Design review of a minibinder against a Saccharolobus shibatae GxxExxY protein

The target is a GxxExxY protein from the archaeon Saccharolobus shibatae, with this sequence: MNKIFQSPTYEKFLRSEFFRVLAKNGYAVESEYPINYGNISLRADLVVLEEQSTPHLVLEFKSQYDPSAITQVRTYKQLLNPHFYGVVYGKQNYVKVELFDRYNNMISSNYIKMGNPYLNDDEVIRAIGSQILP

The starting design is a helical minibinder of 66 residues: SQEEKLRRLIIRDFLDMLRTELGFGPSQIRRARRRLERMTIPQLRKGFYVTLQYVKALRAAQAAAQ

A model of the two together, with the target as the first chain:
Amino acid sequence: MNKIFQSPTYEKFLRSEFFRVLAKNGYAVESEYPINYGNISLRADLVVLEEQSTPHLVLEFKSQYDPSAITQVRTYKQLLNPHFYGVVYGKQNYVKVELFDRYNNMISSNYIKMGNPYLNDDEVIRAIGSQILP
Amino acid sequence: SQEEKLRRLIIRDFLDMLRTELGFGPSQIRRARRRLERMTIPQLRKGFYVTLQYVKALRAAQAAAQ
């Protein structure tokens, strides 16, 4: 019974929390990163940049498990060519972070326990991993 | 600045929640925007989270009534 957490607003809350933690830790991060290729106009949820111009990590946020999420973020991966990509799933009491390399191999699947009331900053960094962040 | 970007994101998303989840009309949104634009980032984070929990509780109560 996860319909309560199927809110687009919960996705947006998680995205702003990841943005905050990453920015606070000195990473160049953008939300709703524009992708324009021919007549295609898309926006990636969150992109961590190397030297502010080169995509390094692309994240898509979902309020629950959604099989289409991986297809969506792989489209962004093909267009932005980041070193890594992933999906952040918001569950009722925890957040799941799944990360992949450029060859679509899953390199990690980590959980963040929801703190009361907010995400724990150190847990966000740990769930992504220092080896993934630029 | 990334702090300015963060503030704008939270405010926009907060107002979207008020409109789509709580049914705020245009005048209510204008008033809420003025209030939110005076808040610090910690106040915005707290307000957003608390309101999101209220929306969650409201949706749970609605589901139980059906």

The site centres on a target helix that presents T9, Y10, F13 and F19 among the charged residues K12, R15, E17 and R20. A strand carrying E30 and E32 borders it, as does a loop carrying P117 and Y118. The binder's helix 1 lies against the target helix and strand, while its helix 3 covers target F13 and reaches the loop. All structures and binding outcomes described here come from computation, and none has been measured. Each candidate is compared with the parent, meaning the best design up to that point.

The first candidate, E21M in binder helix 1, is predicted to bind far worse than the parent. Binder E21 only grazes target S7 and T9, yet with methionine there the binder cannot be placed reliably on the target. So light a contact does not explain so large a loss. The mutation is dropped.

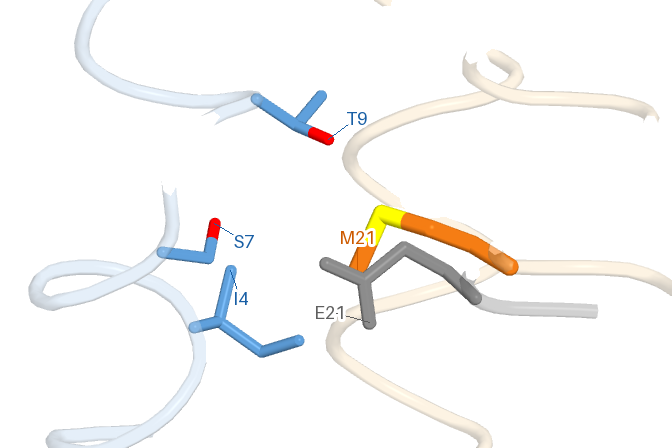
Binder E21M beside target I4, S7 and T9, with the old side chain in gray, the new one in orange and target residues in blue. These views use one predicted model apiece and draw its polar contacts as dashes; the discussion ignores those that don't recur across predictions.

E21K, at the same position, also scores far below the parent. Lysine reverses the charge beside target S7 and T9, and again no dependable complex emerges. Since both a neutral and a positive replacement fail, the negative charge may matter, perhaps to the binder's own helix. E21 stays.

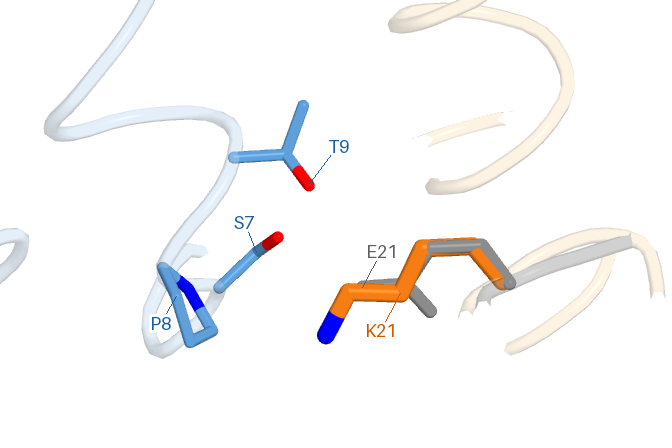
Binder E21K, laid onto the parent's pose, near target S7, P8 and T9.

With R12I in helix 1, predicted affinity falls. Binder R12 forms a salt bridge with target E32 while sitting close to the like charge of target R15. Isoleucine makes no lasting contact with the target, and the contact with target S16 passes from binder L6 to L9. The salt bridge appears to be worth more than any relief from repulsion, and arginine is kept.

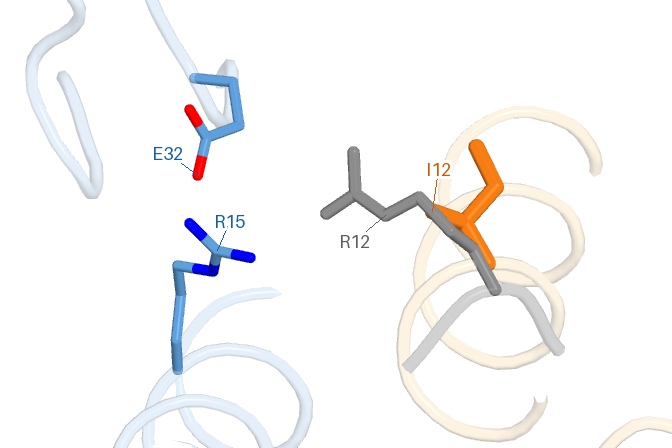
Binder R12I with target R15 and E32.

Q2E, near the start of helix 1, is predicted to weaken binding sharply. Binder Q2 rests against target A23 and hydrogen bonds to the backbone of target Y27 and V29, whereas the glutamate variant has no trustworthy bound position. Glutamate has nearly the same shape as glutamine, but it lacks the amide hydrogen bond donor and would bring a negative charge near target E30. Either difference could account for the result, and the parent stands.

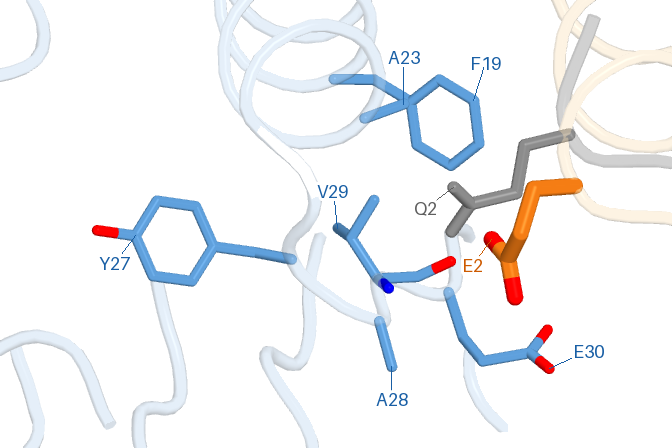
Binder Q2E among target A23, Y27, V29 and E30.

The L6N candidate scores far below the parent. Binder L6, a turn further along helix 1, nestles against target S16, F19 and R20. With asparagine in its place, the arrangement of the complex becomes uncertain. A small polar amide is probably a poor substitute for leucine against an aromatic ring and the aliphatic stem of an arginine. Leucine remains.

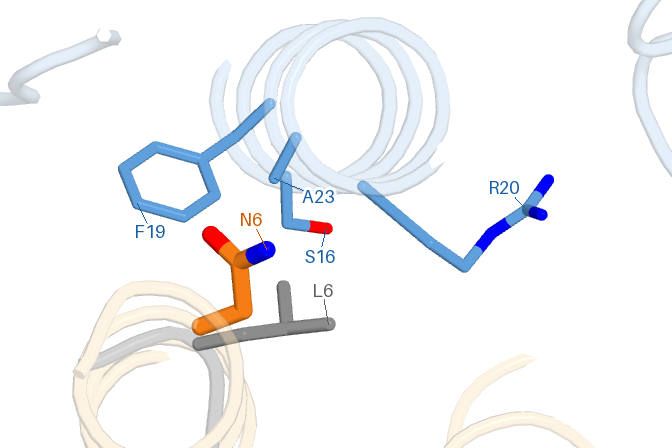
Binder L6N, superimposed on the parent's pose, with target S16, F19, R20 and A23.

In helix 3, Y49R makes predicted affinity fall steeply. Binder Y49 lies against target F13, P117 and Y118 and hydrogen bonds to the backbone of P117. The arginine variant yields no reliable complex. Arginine can donate hydrogen bonds too, but its flexible, charged side chain likely cannot replace a ring against these aromatic and proline surfaces. The mutation is not carried forward.

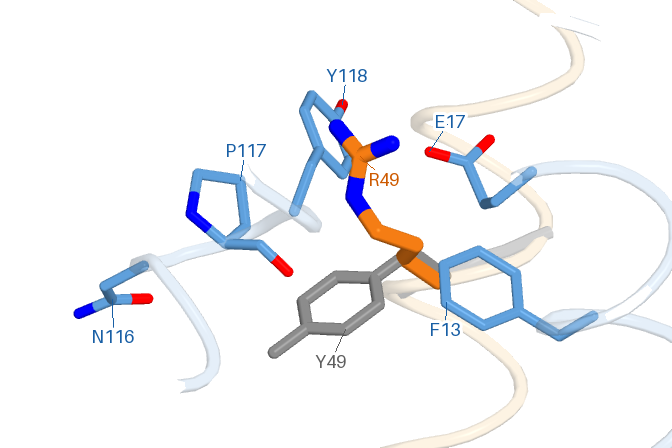
Binder Y49R, laid onto the parent's pose, with target F13, E17, P117 and Y118.

Q2R is predicted to bind worse than the parent. The arginine keeps glutamine's contact with target A23 and its hydrogen bond to the V29 backbone, and it adds packing against target F19 and A28 and a salt bridge with E30. Elsewhere, binder K5 gains a hydrogen bond to the backbone of target S31, and binder V55 meets target F5. The hydrogen bond to the target Y27 backbone is lost, however. Read alongside Q2E, this suggests that a neutral amide fits this stretch of backbone in a way that added contacts do not make up for. Q2 is retained.

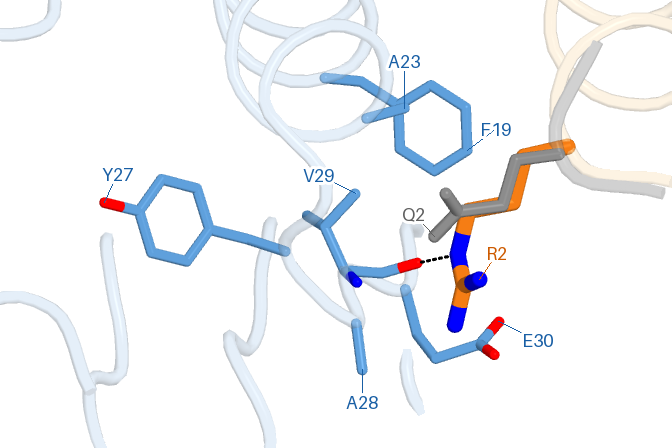
Binder Q2R with target F19, A23, Y27, A28, V29 and E30.

L9W, in helix 1, is predicted to weaken binding greatly. Binder L9 sits against target F19 and S31, where the target's helix meets its strand. With tryptophan, the binder finds no convincing placement. The large indole may not fit between the two proteins here, and the parent is unchanged.

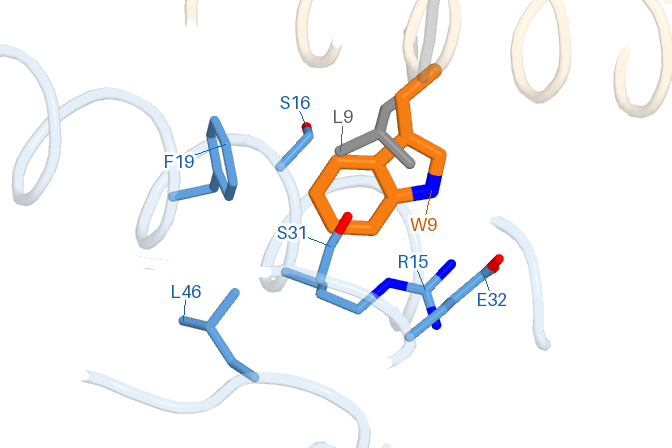
Binder L9W with target R15, S16, F19, S31 and E32.

K56F, in helix 3, is predicted to strengthen binding. Binder K56 touches only target F5, while phenylalanine reaches target I4 and Y10 as well. Nearby, binder R59 now lies against target I4 and hydrogen bonds to its backbone. This largely nonpolar patch plausibly suits an aromatic ring better than a charged lysine. The K56F candidate becomes the parent.

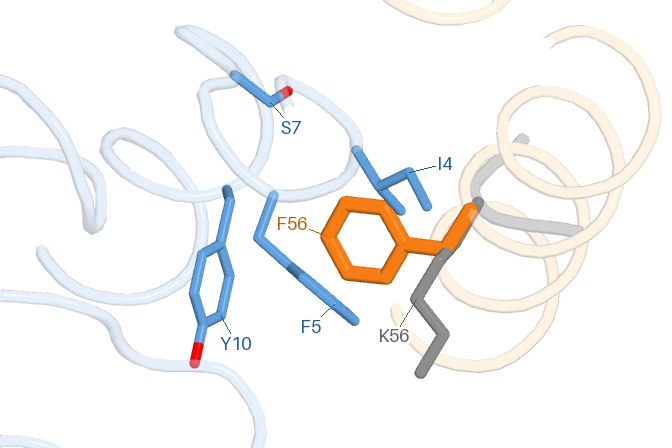
Binder K56F with target I4, F5, S7 and Y10.

R59K, further along helix 3, leaves predicted affinity about the same. In the parent, binder R59 contacts target I4 and hydrogen bonds to the backbone of target I4 and Q6. Lysine holds no persistent contact, and binder Q2 and F56 lose touch with target F19 and F5, respectively. These interactions seem to add little on balance, but with no gain from the mutation, R59 stays.

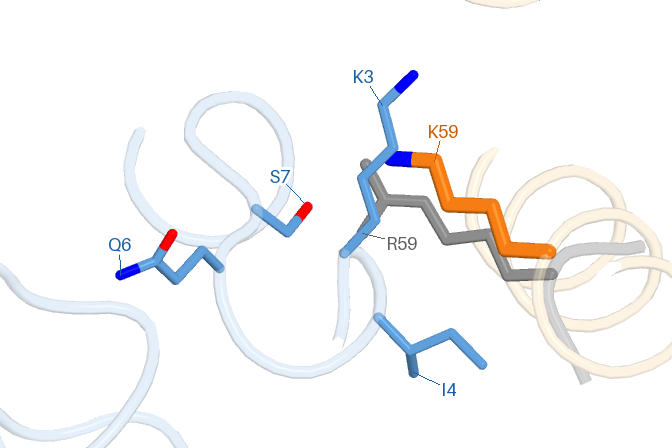
Binder R59K near target K3, I4, Q6 and S7.

The Y49W candidate scores above the parent. Tryptophan preserves the tyrosine's contacts with target F13, P117 and Y118, including the hydrogen bond to the P117 backbone, and extends to target M114. The indole offers a broader ring surface while still supplying a donor. Together with Y49R, this suggests that the position rewards aromatic packing and that a donor alone is not enough. The new parent carries both Y49W and K56F.

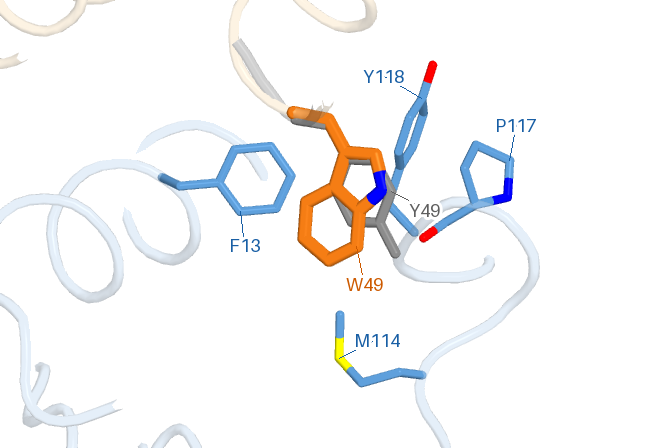
Binder Y49W with target F13, M114, P117 and Y118.

D13E, in helix 1, is predicted to bind far worse than this parent. Like the aspartate, glutamate lies against target K12 and forms a salt bridge with target R15. The only shift is that target S16 contacts binder L9 instead of L6. The longer side chain may strain the fit, but the contacts do not explain the size of the loss. Aspartate is kept.

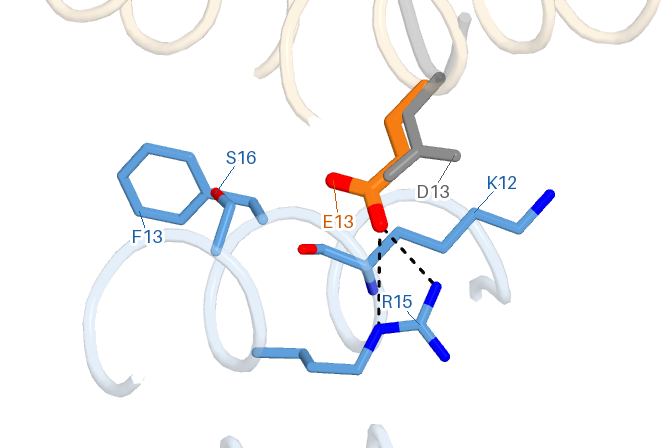
Binder D13E with target K12, F13, R15 and S16.

D13S scores about level with the parent. Serine still touches target K12 but gives up the salt bridge with R15. Binder L9 gains contact with target S16 and F19, and binder R59 hydrogen bonds to the backbone of target K3. Meanwhile binder L6 loses target S16, and binder Q2 loses its bond to the target V29 backbone. Because serine is tolerated without the salt bridge and glutamate fails with it, short length seems to matter more here than charge. The parent keeps D13.

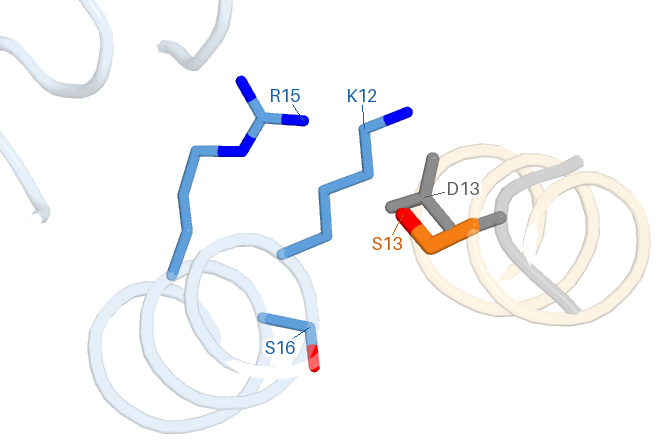
Binder D13S with target K12, R15 and S16.

R59K, now made in the parent that carries W49, again produces no clear change in predicted binding. As before, lysine gives up the packing against target I4 and the hydrogen bonds to the backbone of target I4 and Q6. The repeat supports the view that these contacts at the edge of the interface are dispensable. The mutation is not adopted.

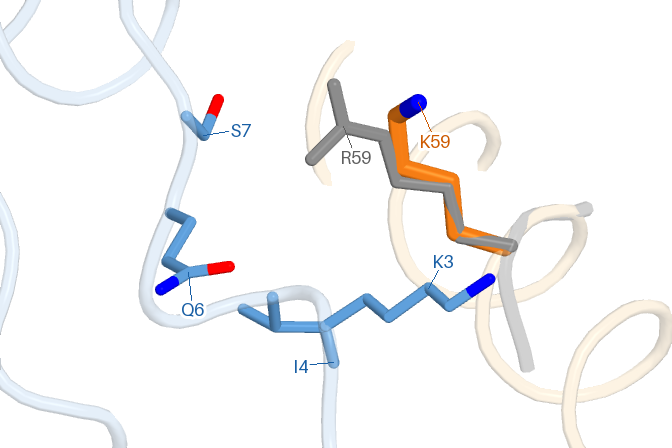
Binder R59K with target K3, I4, Q6 and S7.

Predicted affinity falls a long way with F48D in helix 3. Binder F48 covers target T9 and F13, and the aspartate variant has no well-defined bound position. The mutation removes a nonpolar surface and would put a carboxylate against the target's aromatic ring, where shedding its water is likely to be costly. F48 remains.

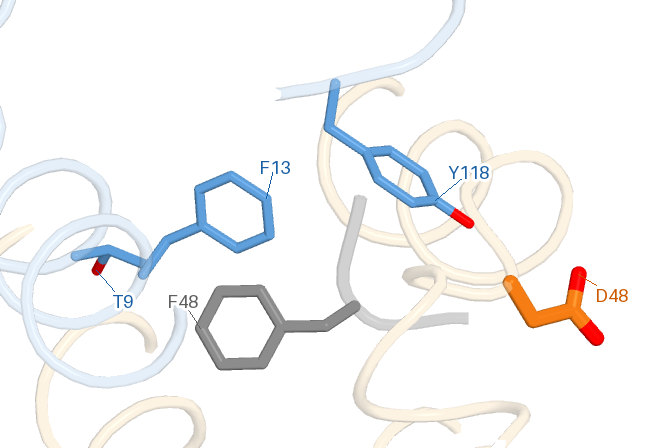
Binder F48D, superimposed on the parent's pose, with target T9, F13 and Y118.

K46L, also in helix 3, is predicted to bind about as well as the parent. Lysine and leucine each only brush target Y118, although binder L9 picks up a contact with target F19 in the variant. Position 46 probably lies too far toward the rim for a hydrophobic side chain to bury much surface. Lysine stays.

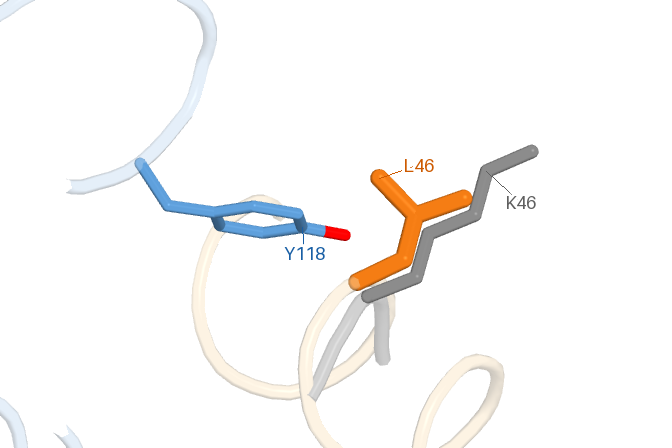
Binder K46L beside target Y118.

With F48L, predicted affinity is essentially unchanged. Leucine keeps the phenylalanine's contact with target F13 but not with T9. Binder K5 gains a hydrogen bond to the target S31 backbone, while binder D13 loses its salt bridge with target R15 and binder L52 loses target F13. Set against F48D, this implies that position 48 needs a nonpolar side chain but not necessarily a ring. The parent retains phenylalanine.

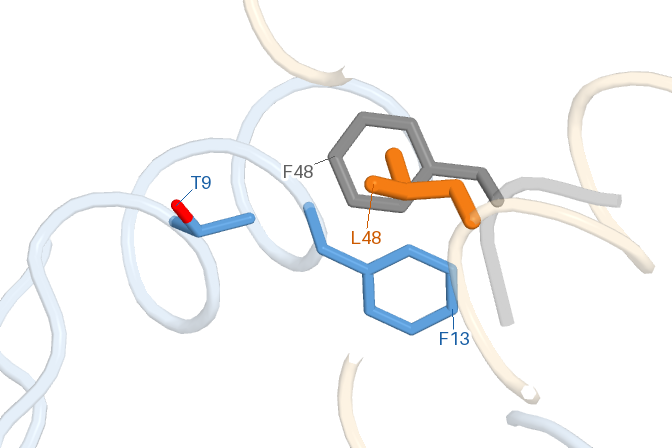
Binder F48L with target T9 and F13.

L6P, in helix 1, scores far below the parent. Proline still meets target F19 and R20 but not S16, and binder Q2 loses both its contact with target A23 and its bond to the V29 backbone. New contacts do not compensate: binder L9 reaches target F19, binder E21 hydrogen bonds to target T9, and binder R45 bonds to the backbone of target L119. Proline lacks the backbone NH that a helix relies on, so it may distort the start of helix 1 and displace Q2. Like asparagine, it also offers less nonpolar surface than leucine. The mutation is dropped.

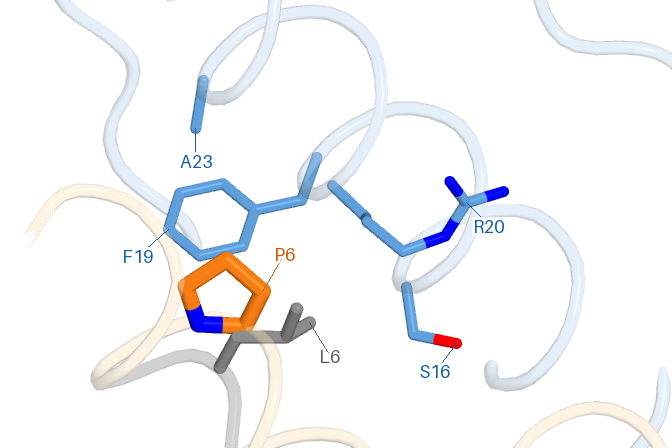
Binder L6P with target S16, F19, R20 and A23.

The best design overall carries Y49W and K56F. It is predicted to bind far better than the starting design, and its interface is modelled with confidence. Its sequence is: SQEEKLRRLIIRDFLDMLRTELGFGPSQIRRARRRLERMTIPQLRKGFWVTLQYVFALRAAQAAAQ

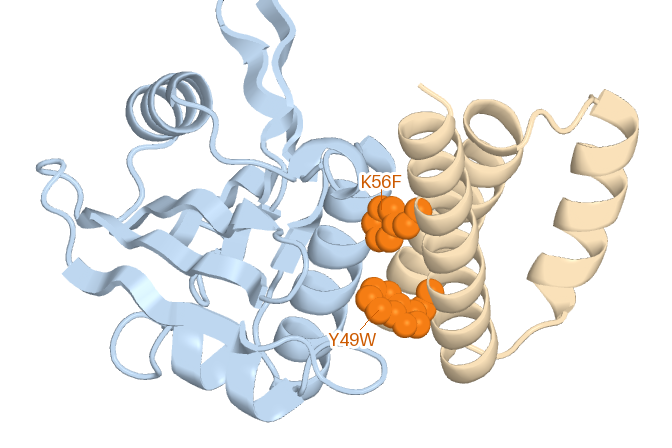
The whole final complex, with the target in pale blue, the binder in pale orange and the changed side chains, W49 and F56, as orange spheres.

Against this target, the predictions favor large aromatic side chains at two places on binder helix 3. Tryptophan at 49 spans target F13, M114, P117 and Y118 and donates a hydrogen bond to the backbone, while phenylalanine at 56 covers target I4, F5 and Y10. Binder position 48 calls for a nonpolar residue against target F13, with phenylalanine and leucine doing about equally well. The substitutions tried at binder positions 46 and 59 make little difference. Binder K5, D16 and R45 form salt bridges with target E30, K12 and E17, and binder M17 and L52 add packing, but their importance is untested.

On binder helix 1, the predictions favor the existing fit: glutamine at 2 for the target backbone at Y27 and V29, leucine at 6 against target F19, and arginine at 12 opposite target E32. They also prefer leucine to tryptophan at 9, a short side chain at 13, and glutamate at 21 despite its faint contact. The changes to avoid are charged or polar residues in place of the nonpolar contacts at 6, 48 and 49, a charge of either sign at 2, proline at 6, and extra bulk or length at 9 and 13.